# Reading mutations in a minibinder for FliS

The target is the flagellar protein FliS from Granulicella.

Target sequence: MTNLASLEYRRAATQQASVVGLVIALHDTLIGNLKRAADAMDRNDIATRCDQLIHGFKVITQLEAMLDRNNGGAAAVSIERFYKHVRAQMLNAQFKLDPAILRDQVRVVMEVRQAWQQVDSAPMEARRTQPNYPSAPVEILQPIETEAHTSFSCSG

Starting binder: DEMSSKDKKELLQNTFKEAASVFEKSKEAAKAGGSGLKEAAKLLKDAKASVALANEQLSIAPEYEPEEVLKDIGYDEIKEAVDELDAEL

Modelled complex:
């Protein structure tokens, strides 16, 4: 999926066929936002960093809303916890101006994106189930080990 | 689950501190004139973007708004000066 405008067109096409495809495209968009924000941090490009983080936060909100509507169990808890953690790390990266935090989140979000790709590619008997989200890739769910970790104690 | 009001305010204040620092650099660049005007305009855009980001993720305390923060740091005044000088080129 190329961008949010493409997602709007696909959403209008079919409700069922667009859900998994939209989820994958939103993850690709979020990954792009995180990569560009990290690159902007490396070159001290404040406007680009902020714009890309803002777009990333909006994409996460859209993902949560879509997945919440189509889920009602243990996967919903893991999904909410996952995106809450990604948000917290994005805030921490902004606070510390540390692009490595964003690049770690690229890796984590890409893992979830690939899990959705496997759901989309699965045989008919397994199609349209939500994947299990990573609840504990240890280095990704490690406490934020930045200088400001304790100052963000309530960010979850 | 969510950040406390105190922690949200602290994070917002830290991002606005960045905006204020960038704004002061914009004022210094504008004093240089010439190519300094382009740098000043870029830094003003940076300051506005930093304020926008802070407000995207946090519930703003009732005493703060993005427009009020921009006003408090003098954004509109220096932007007008930069735009006027740039137009004379």
């Amino acid at each position: 999926m190329t961008n949010l405008a493409s997602l709007e067109y696909r959403r209008a096409a079919t409700q069922q066929a667009s859900v998994v495809g939209l989820v994958i495209a939103l993850h690709d968009t979020l990954i792009g936002n995180l990569k560009r924000a990290a690159d902007a941090m490396d070159r001290n490009d404040i406007a680009t960093r902020c714009d890309q983080l803002i777009h990333g936060f909006k994409v996460i909100t859209q993902l949560e809303a879509m997945l919440d509507r189509n889920n009602g169990g243990a996967a919903a808890v893991s999904i909410e916890r996952f995106y809450k953690h990604v948000r917290a790390q994005m805030l921490n990266a902004q606070f510390k101006l540390d692009p490595a935090i964003l690049r770690d989140q690229v890796r984590v979000v890409m893992e979830v994106r690939q899990a959705w790709q496997q759901v989309d590619s699965a045989p008919m008997e397994a199609r349209r189930t939500q994947p299990n989200y990573p609840s504990a890739p240890v280095e990704i769910l490690q406490p934020i080990e930045t200088e400001a970790h304790t100052s963000f104690s309530c960010s979850g | 689950d969510e950040m406390s009001s105190k922690d949200k305010k602290e994070l917002l204040q830290n991002t606005f501190k960045e905006a204020a620092s960038v704004f002061e650099k914009s004022k210094e660049a504008a004093k240089a004139g010439g190519s300094g005007l382009k740098e000043a305009a870029k830094l003003l855009k940076d300051a506005k973007a930093s304020v926008a980001l802070a407000n995207e993720q946090l519930s703003i305390a009732p005493e703060y708004e993005p427009e009020e923060v921009l006003k408090d740091i003098g954004y509109d005044e220096i932007k007008e000066a930069v735009d006027e000088l740039d137009a004379e080129l």

Every structure and outcome here reflects how a prediction model sees the interface, and none is a laboratory measurement.

## K45I

What does isoleucine do in place of this lysine in binder helix 2?

Prediction: K45I underperforms the starting design in silico. Lysine rests against target A47, whereas isoleucine only grazes it and the binder repositions. A shorter, branched side chain may reach that surface less easily.

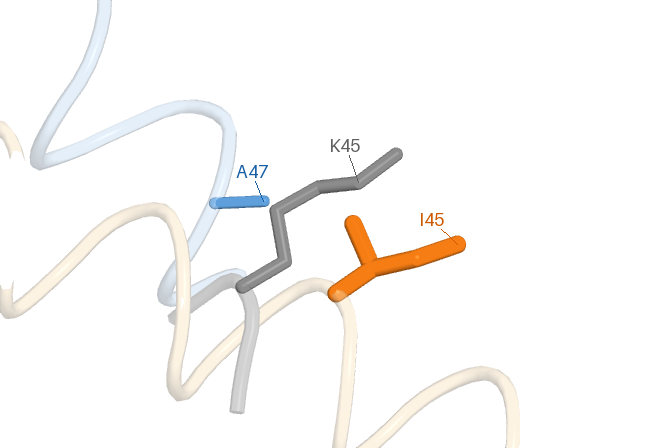
K45I near target A47, with the old side chain gray, the new one orange and target residues blue. Throughout, dashed lines are the polar contacts of just the one model drawn; the description keeps to bonds found in a majority of the models.

## N14Y

How does an aromatic ring fare here in binder helix 1?

Prediction: Predicted binding is essentially unchanged. Asparagine lies against target F95; tyrosine gives that up and just brushes target L97, so its ring finds little to cover.

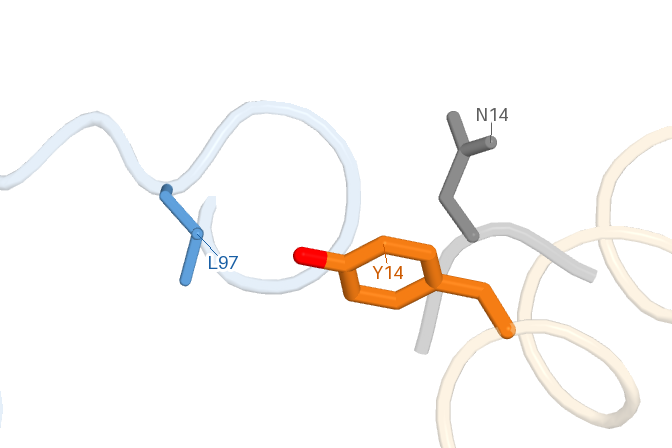
N14Y near target L97.

## L53K

What happens when this leucine in binder helix 2 becomes charged?

Prediction: The result is a large predicted loss. Leucine nestles among target C50, L53, I54, F57 and Q94, but with lysine the model cannot place the binder reliably. Burying a charge in this mostly nonpolar patch is probably costly.

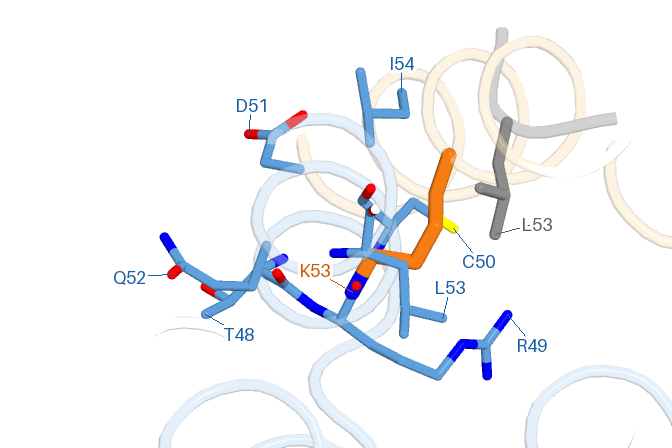
L53K laid onto the earlier pose, near target C50, L53 and I54.

## D46E

What does one more methylene do to this acid in binder helix 2?

Prediction: D46E is disfavored by the calculation. Both acids touch target I46 and sit near the like charge of target D45. Glutamate also contacts target A47 but loses aspartate's hydrogen bond to its backbone, which seems to require the shorter side chain.

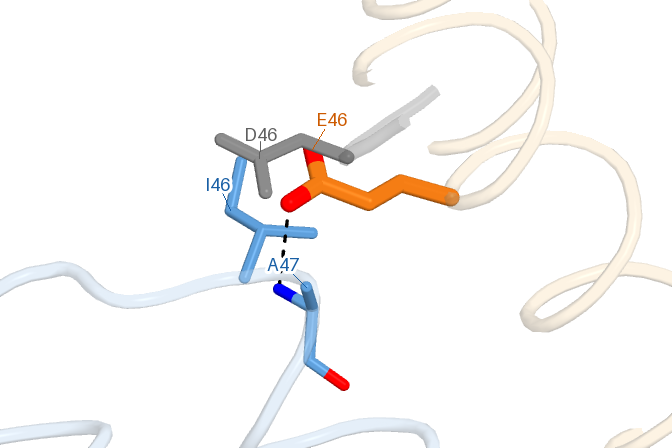
D46E with target I46 and A47.

## L53V

How does a smaller nonpolar residue fare at binder position 53?

Prediction: L53V is strongly disfavored. As with lysine, no dependable binding arrangement emerges. Together, these mutants suggest that the patch around target C50, I54 and F57 needs leucine's reach and shape as well as its nonpolar character.

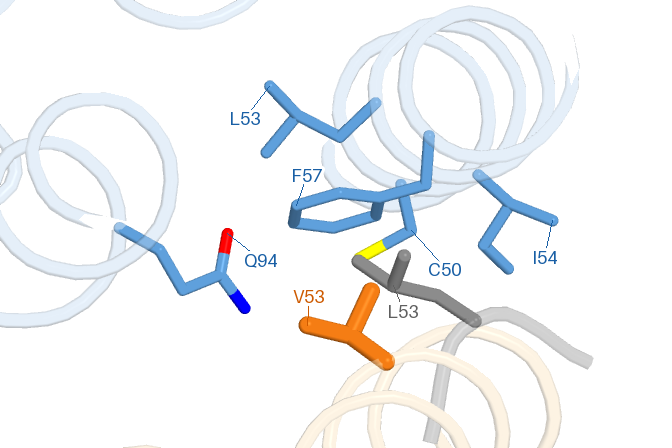
L53V with target C50, L53, I54, F57 and Q94.

## E18W

What follows from exchanging this acid in binder helix 1 for tryptophan?

Prediction: Predicted binding is reduced. Glutamate forms a salt bridge with target R49, while tryptophan leans on target I46 and the binder shifts. The new nonpolar contact apparently cannot repay the lost charge pair.

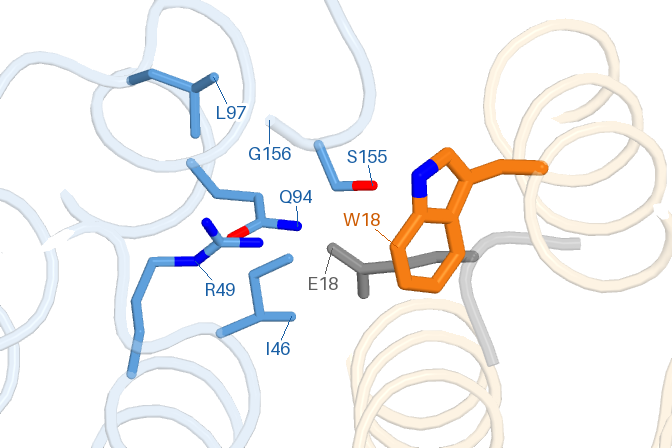
E18W with target residues including I46 and R49.

## L11P

What does proline do at this position in binder helix 1?

Prediction: L11P brings a predicted loss. Leucine spans target L91 and F95; proline keeps only F95. Elsewhere, binder E56 gains a salt bridge to target K58 and binder I60 meets target L91, without making up the difference. Reduced coverage is a likely cause, and proline may also strain the helix.

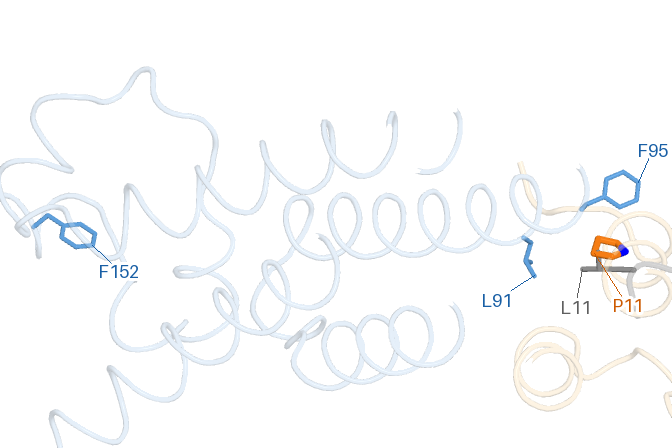
L11P with target L91, F95 and F152.

## E56M

How does methionine compare with this glutamate in binder helix 2?

Prediction: E56M outperforms the starting design in silico and becomes the best design so far. Both side chains contact target I54, F57 and K58, while the mutant loses binder Q57's contact with target L91. Methionine's flexible, nonpolar chain plausibly suits the isoleucine, the aromatic ring and the lysine's hydrocarbon stem better than an acid does. Subsequent mutants carry E56M.

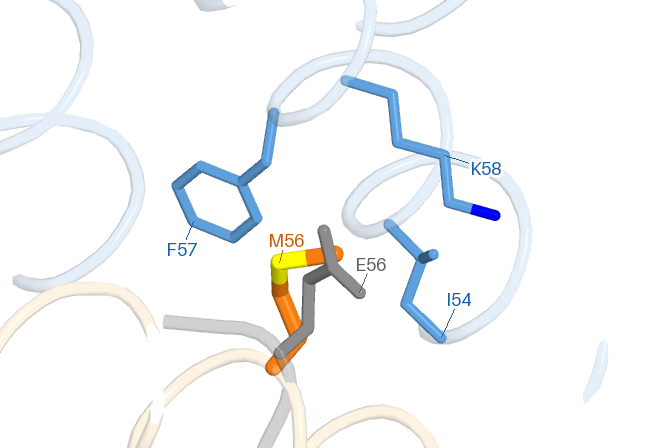
E56M with target I54, F57 and K58.

## A49L

What happens when this alanine in binder helix 2 grows to leucine?

Prediction: A49L falls far below the best design so far in silico. Alanine sits against target A47; with leucine, the model finds no trustworthy placement for the binder. The helices probably approach too closely here for the extra bulk.

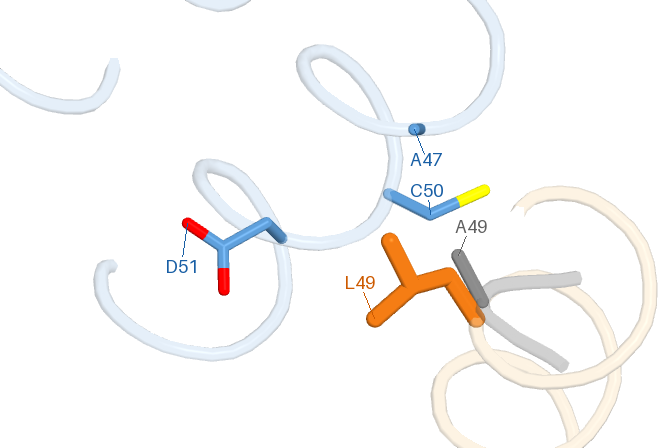
A49L with target A47, C50 and D51.

## S50T

What does an added methyl group do at this site in binder helix 2?

Prediction: The calculation is largely indifferent. Serine and threonine both skim target I46 and C50. Contacts elsewhere are traded: binder E18, for example, gains a hydrogen bond to target Q94, while binder L11 loses touch with that residue.

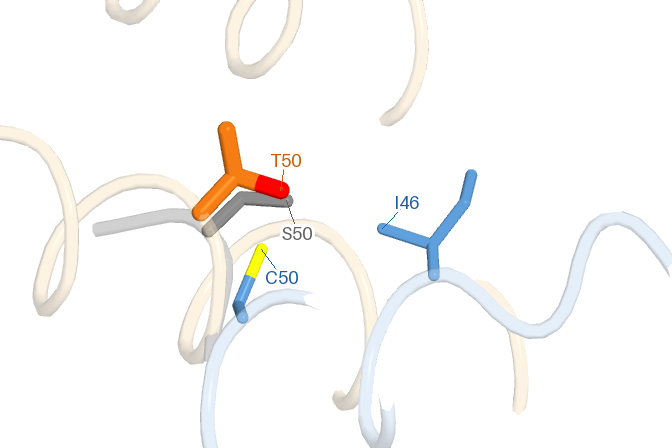
S50T with target I46 and C50.

## E18F

How does phenylalanine fare at binder position 18?

Prediction: E18F underperforms in silico. In the best design so far, glutamate both touches target I46 and pairs with target R49. Phenylalanine keeps only I46, although binder Q57 regains target L91. Both aromatic substitutions remove the salt bridge, suggesting that the charge matters.

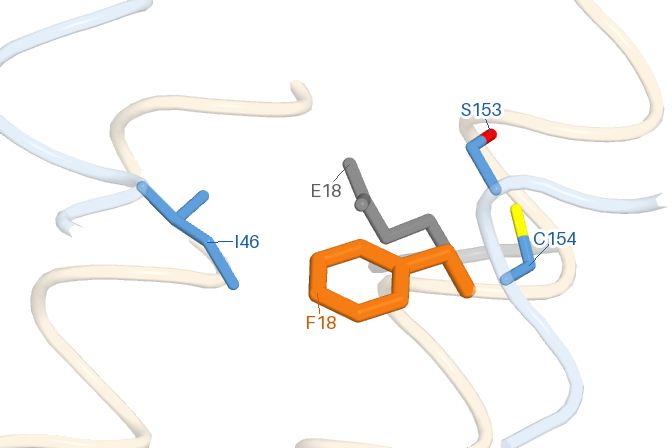
E18F with target I46, S153 and C154.

## M3P

What does proline do in the binder's N-terminal loop?

Prediction: Predicted binding is reduced. Methionine stretches across target L91, N92 and F95, whereas proline merely grazes target A88. Binder D7 also loses target F95. Even from a loop, a long nonpolar side chain appears useful for covering this surface.

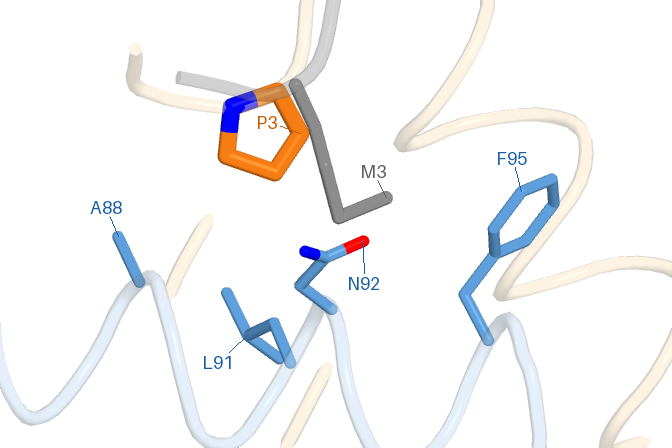
M3P with target A88, L91, N92 and F95.

## A52L

How does leucine compare with this alanine in binder helix 2?

Prediction: The calculation disfavors A52L. Either residue makes only glancing contact with target I54. Binder Q57 gains target L91 and binder D7 loses target F95, but these changes offer no clear explanation.

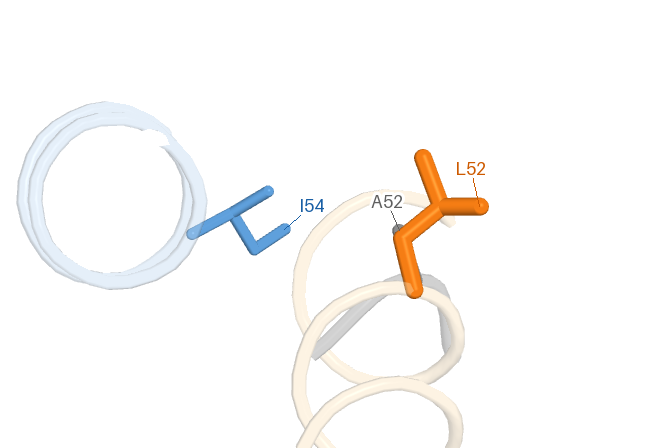
A52L near target I54.

## D1L

What happens when the binder's first residue turns from acidic to nonpolar?

Prediction: There is no appreciable predicted gain or loss. Aspartate brushes target Q89, and leucine settles against target H85. This chain end may be too mobile for the new contact to matter.

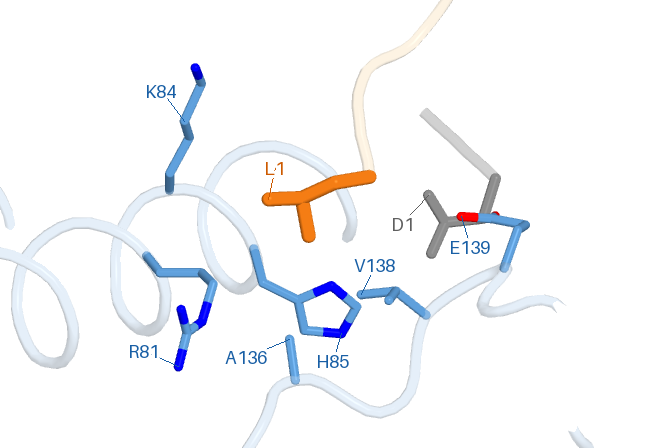
D1L with target residues including K84 and H85.

## Q57E

What does converting this amide to an acid do in binder helix 2?

Prediction: Predicted binding is improved, making E56M/Q57E the best design so far. Glutamine and glutamate both lightly touch target L91 and Q94, so the contacts do not explain the gain. Subsequent mutants carry both mutations.

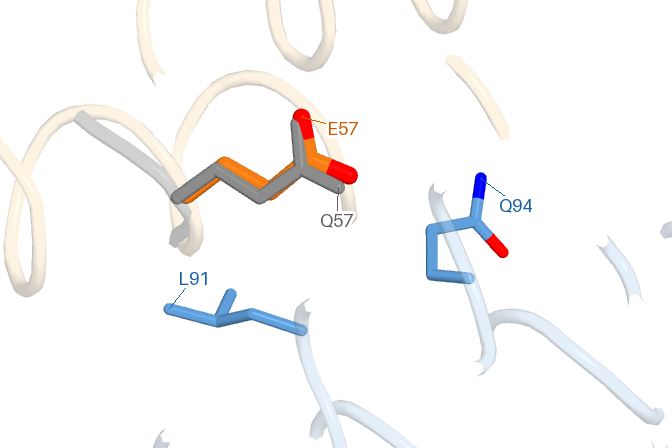
Q57E with target L91 and Q94.

## V22T

How does a polar residue of similar shape fare here in binder helix 1?

Prediction: Predicted binding stays about level. Valine and threonine each skim target I46, and binder A49 picks up target C50. Position 22 seems peripheral enough to accept a hydroxyl group.

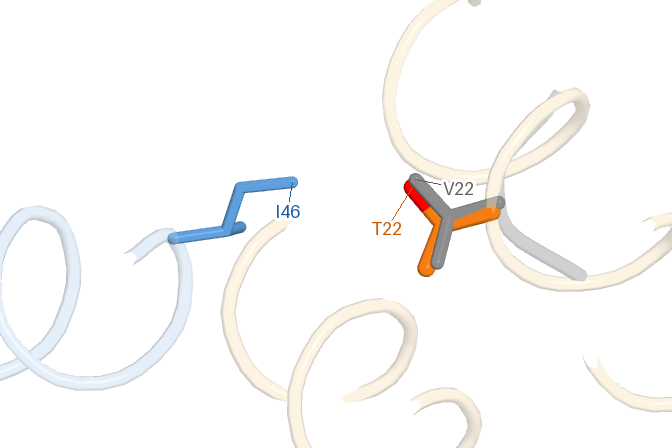
V22T near target I46.

## L11A

What follows from trimming binder L11 to alanine?

Prediction: L11A is disfavored by the calculation. Leucine now contacts target L91, Q94 and F95; alanine retains only F95, which binder M3 and D7 both lose. New contacts from binder A49, L53 and E57 do not compensate. Since alanine suits helices well, this result and L11P together point to lost side-chain coverage.

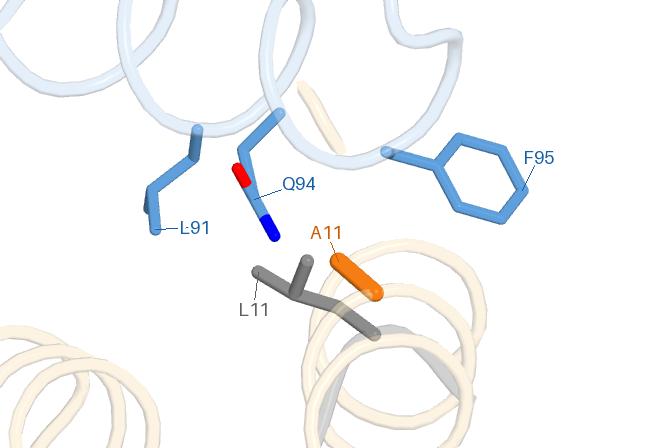
L11A with target L91, Q94 and F95.

## The resulting design

The best design overall is E56M/Q57E, which far outperforms the starting binder in silico and has a confidently predicted interface.

Final binder: DEMSSKDKKELLQNTFKEAASVFEKSKEAAKAGGSGLKEAAKLLKDAKASVALANMELSIAPEYEPEEVLKDIGYDEIKEAVDELDAEL

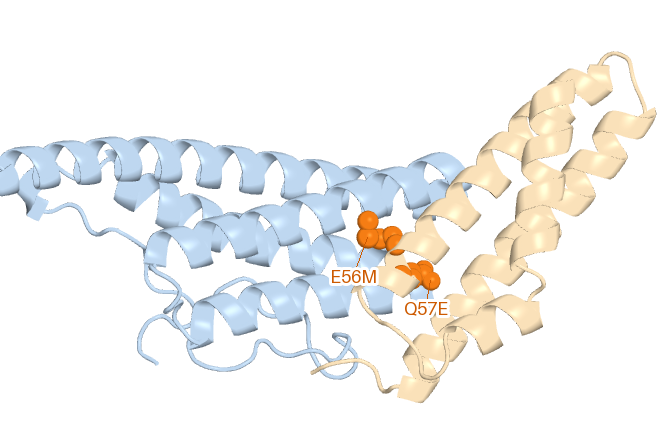
The final complex, with the target pale blue, the binder pale orange and the side chains changed by E56M/Q57E as orange spheres.

## What FliS wants from a binder

The predictions favor nonpolar coverage of neighboring target surfaces. Binder L53 fits against target C50, L53, I54 and Q94, with methionine at binder position 56 covering target I54, F57 and K58. Binder M3 and L11 cover target L91 and F95, where long nonpolar side chains are preferred. Binder I60 also contacts target F57, R87 and L91, though it is untested.

Around target I46, A47 and R49, the calculation favors precise reach: lysine at binder position 45, aspartate at 46 for the backbone hydrogen bond, a small alanine at 49, and glutamate at 18 for the salt bridge. Glutamate is also preferred at binder position 57, for unclear reasons, while positions 1, 14, 22 and 50 tolerate the substitutions tried.

The largest predicted losses come from charging or shrinking binder L53 and enlarging binder A49. The predictions also argue against shortening binder M3 or L11, making E18 aromatic, lengthening D46, and placing isoleucine at 45 or leucine at 52.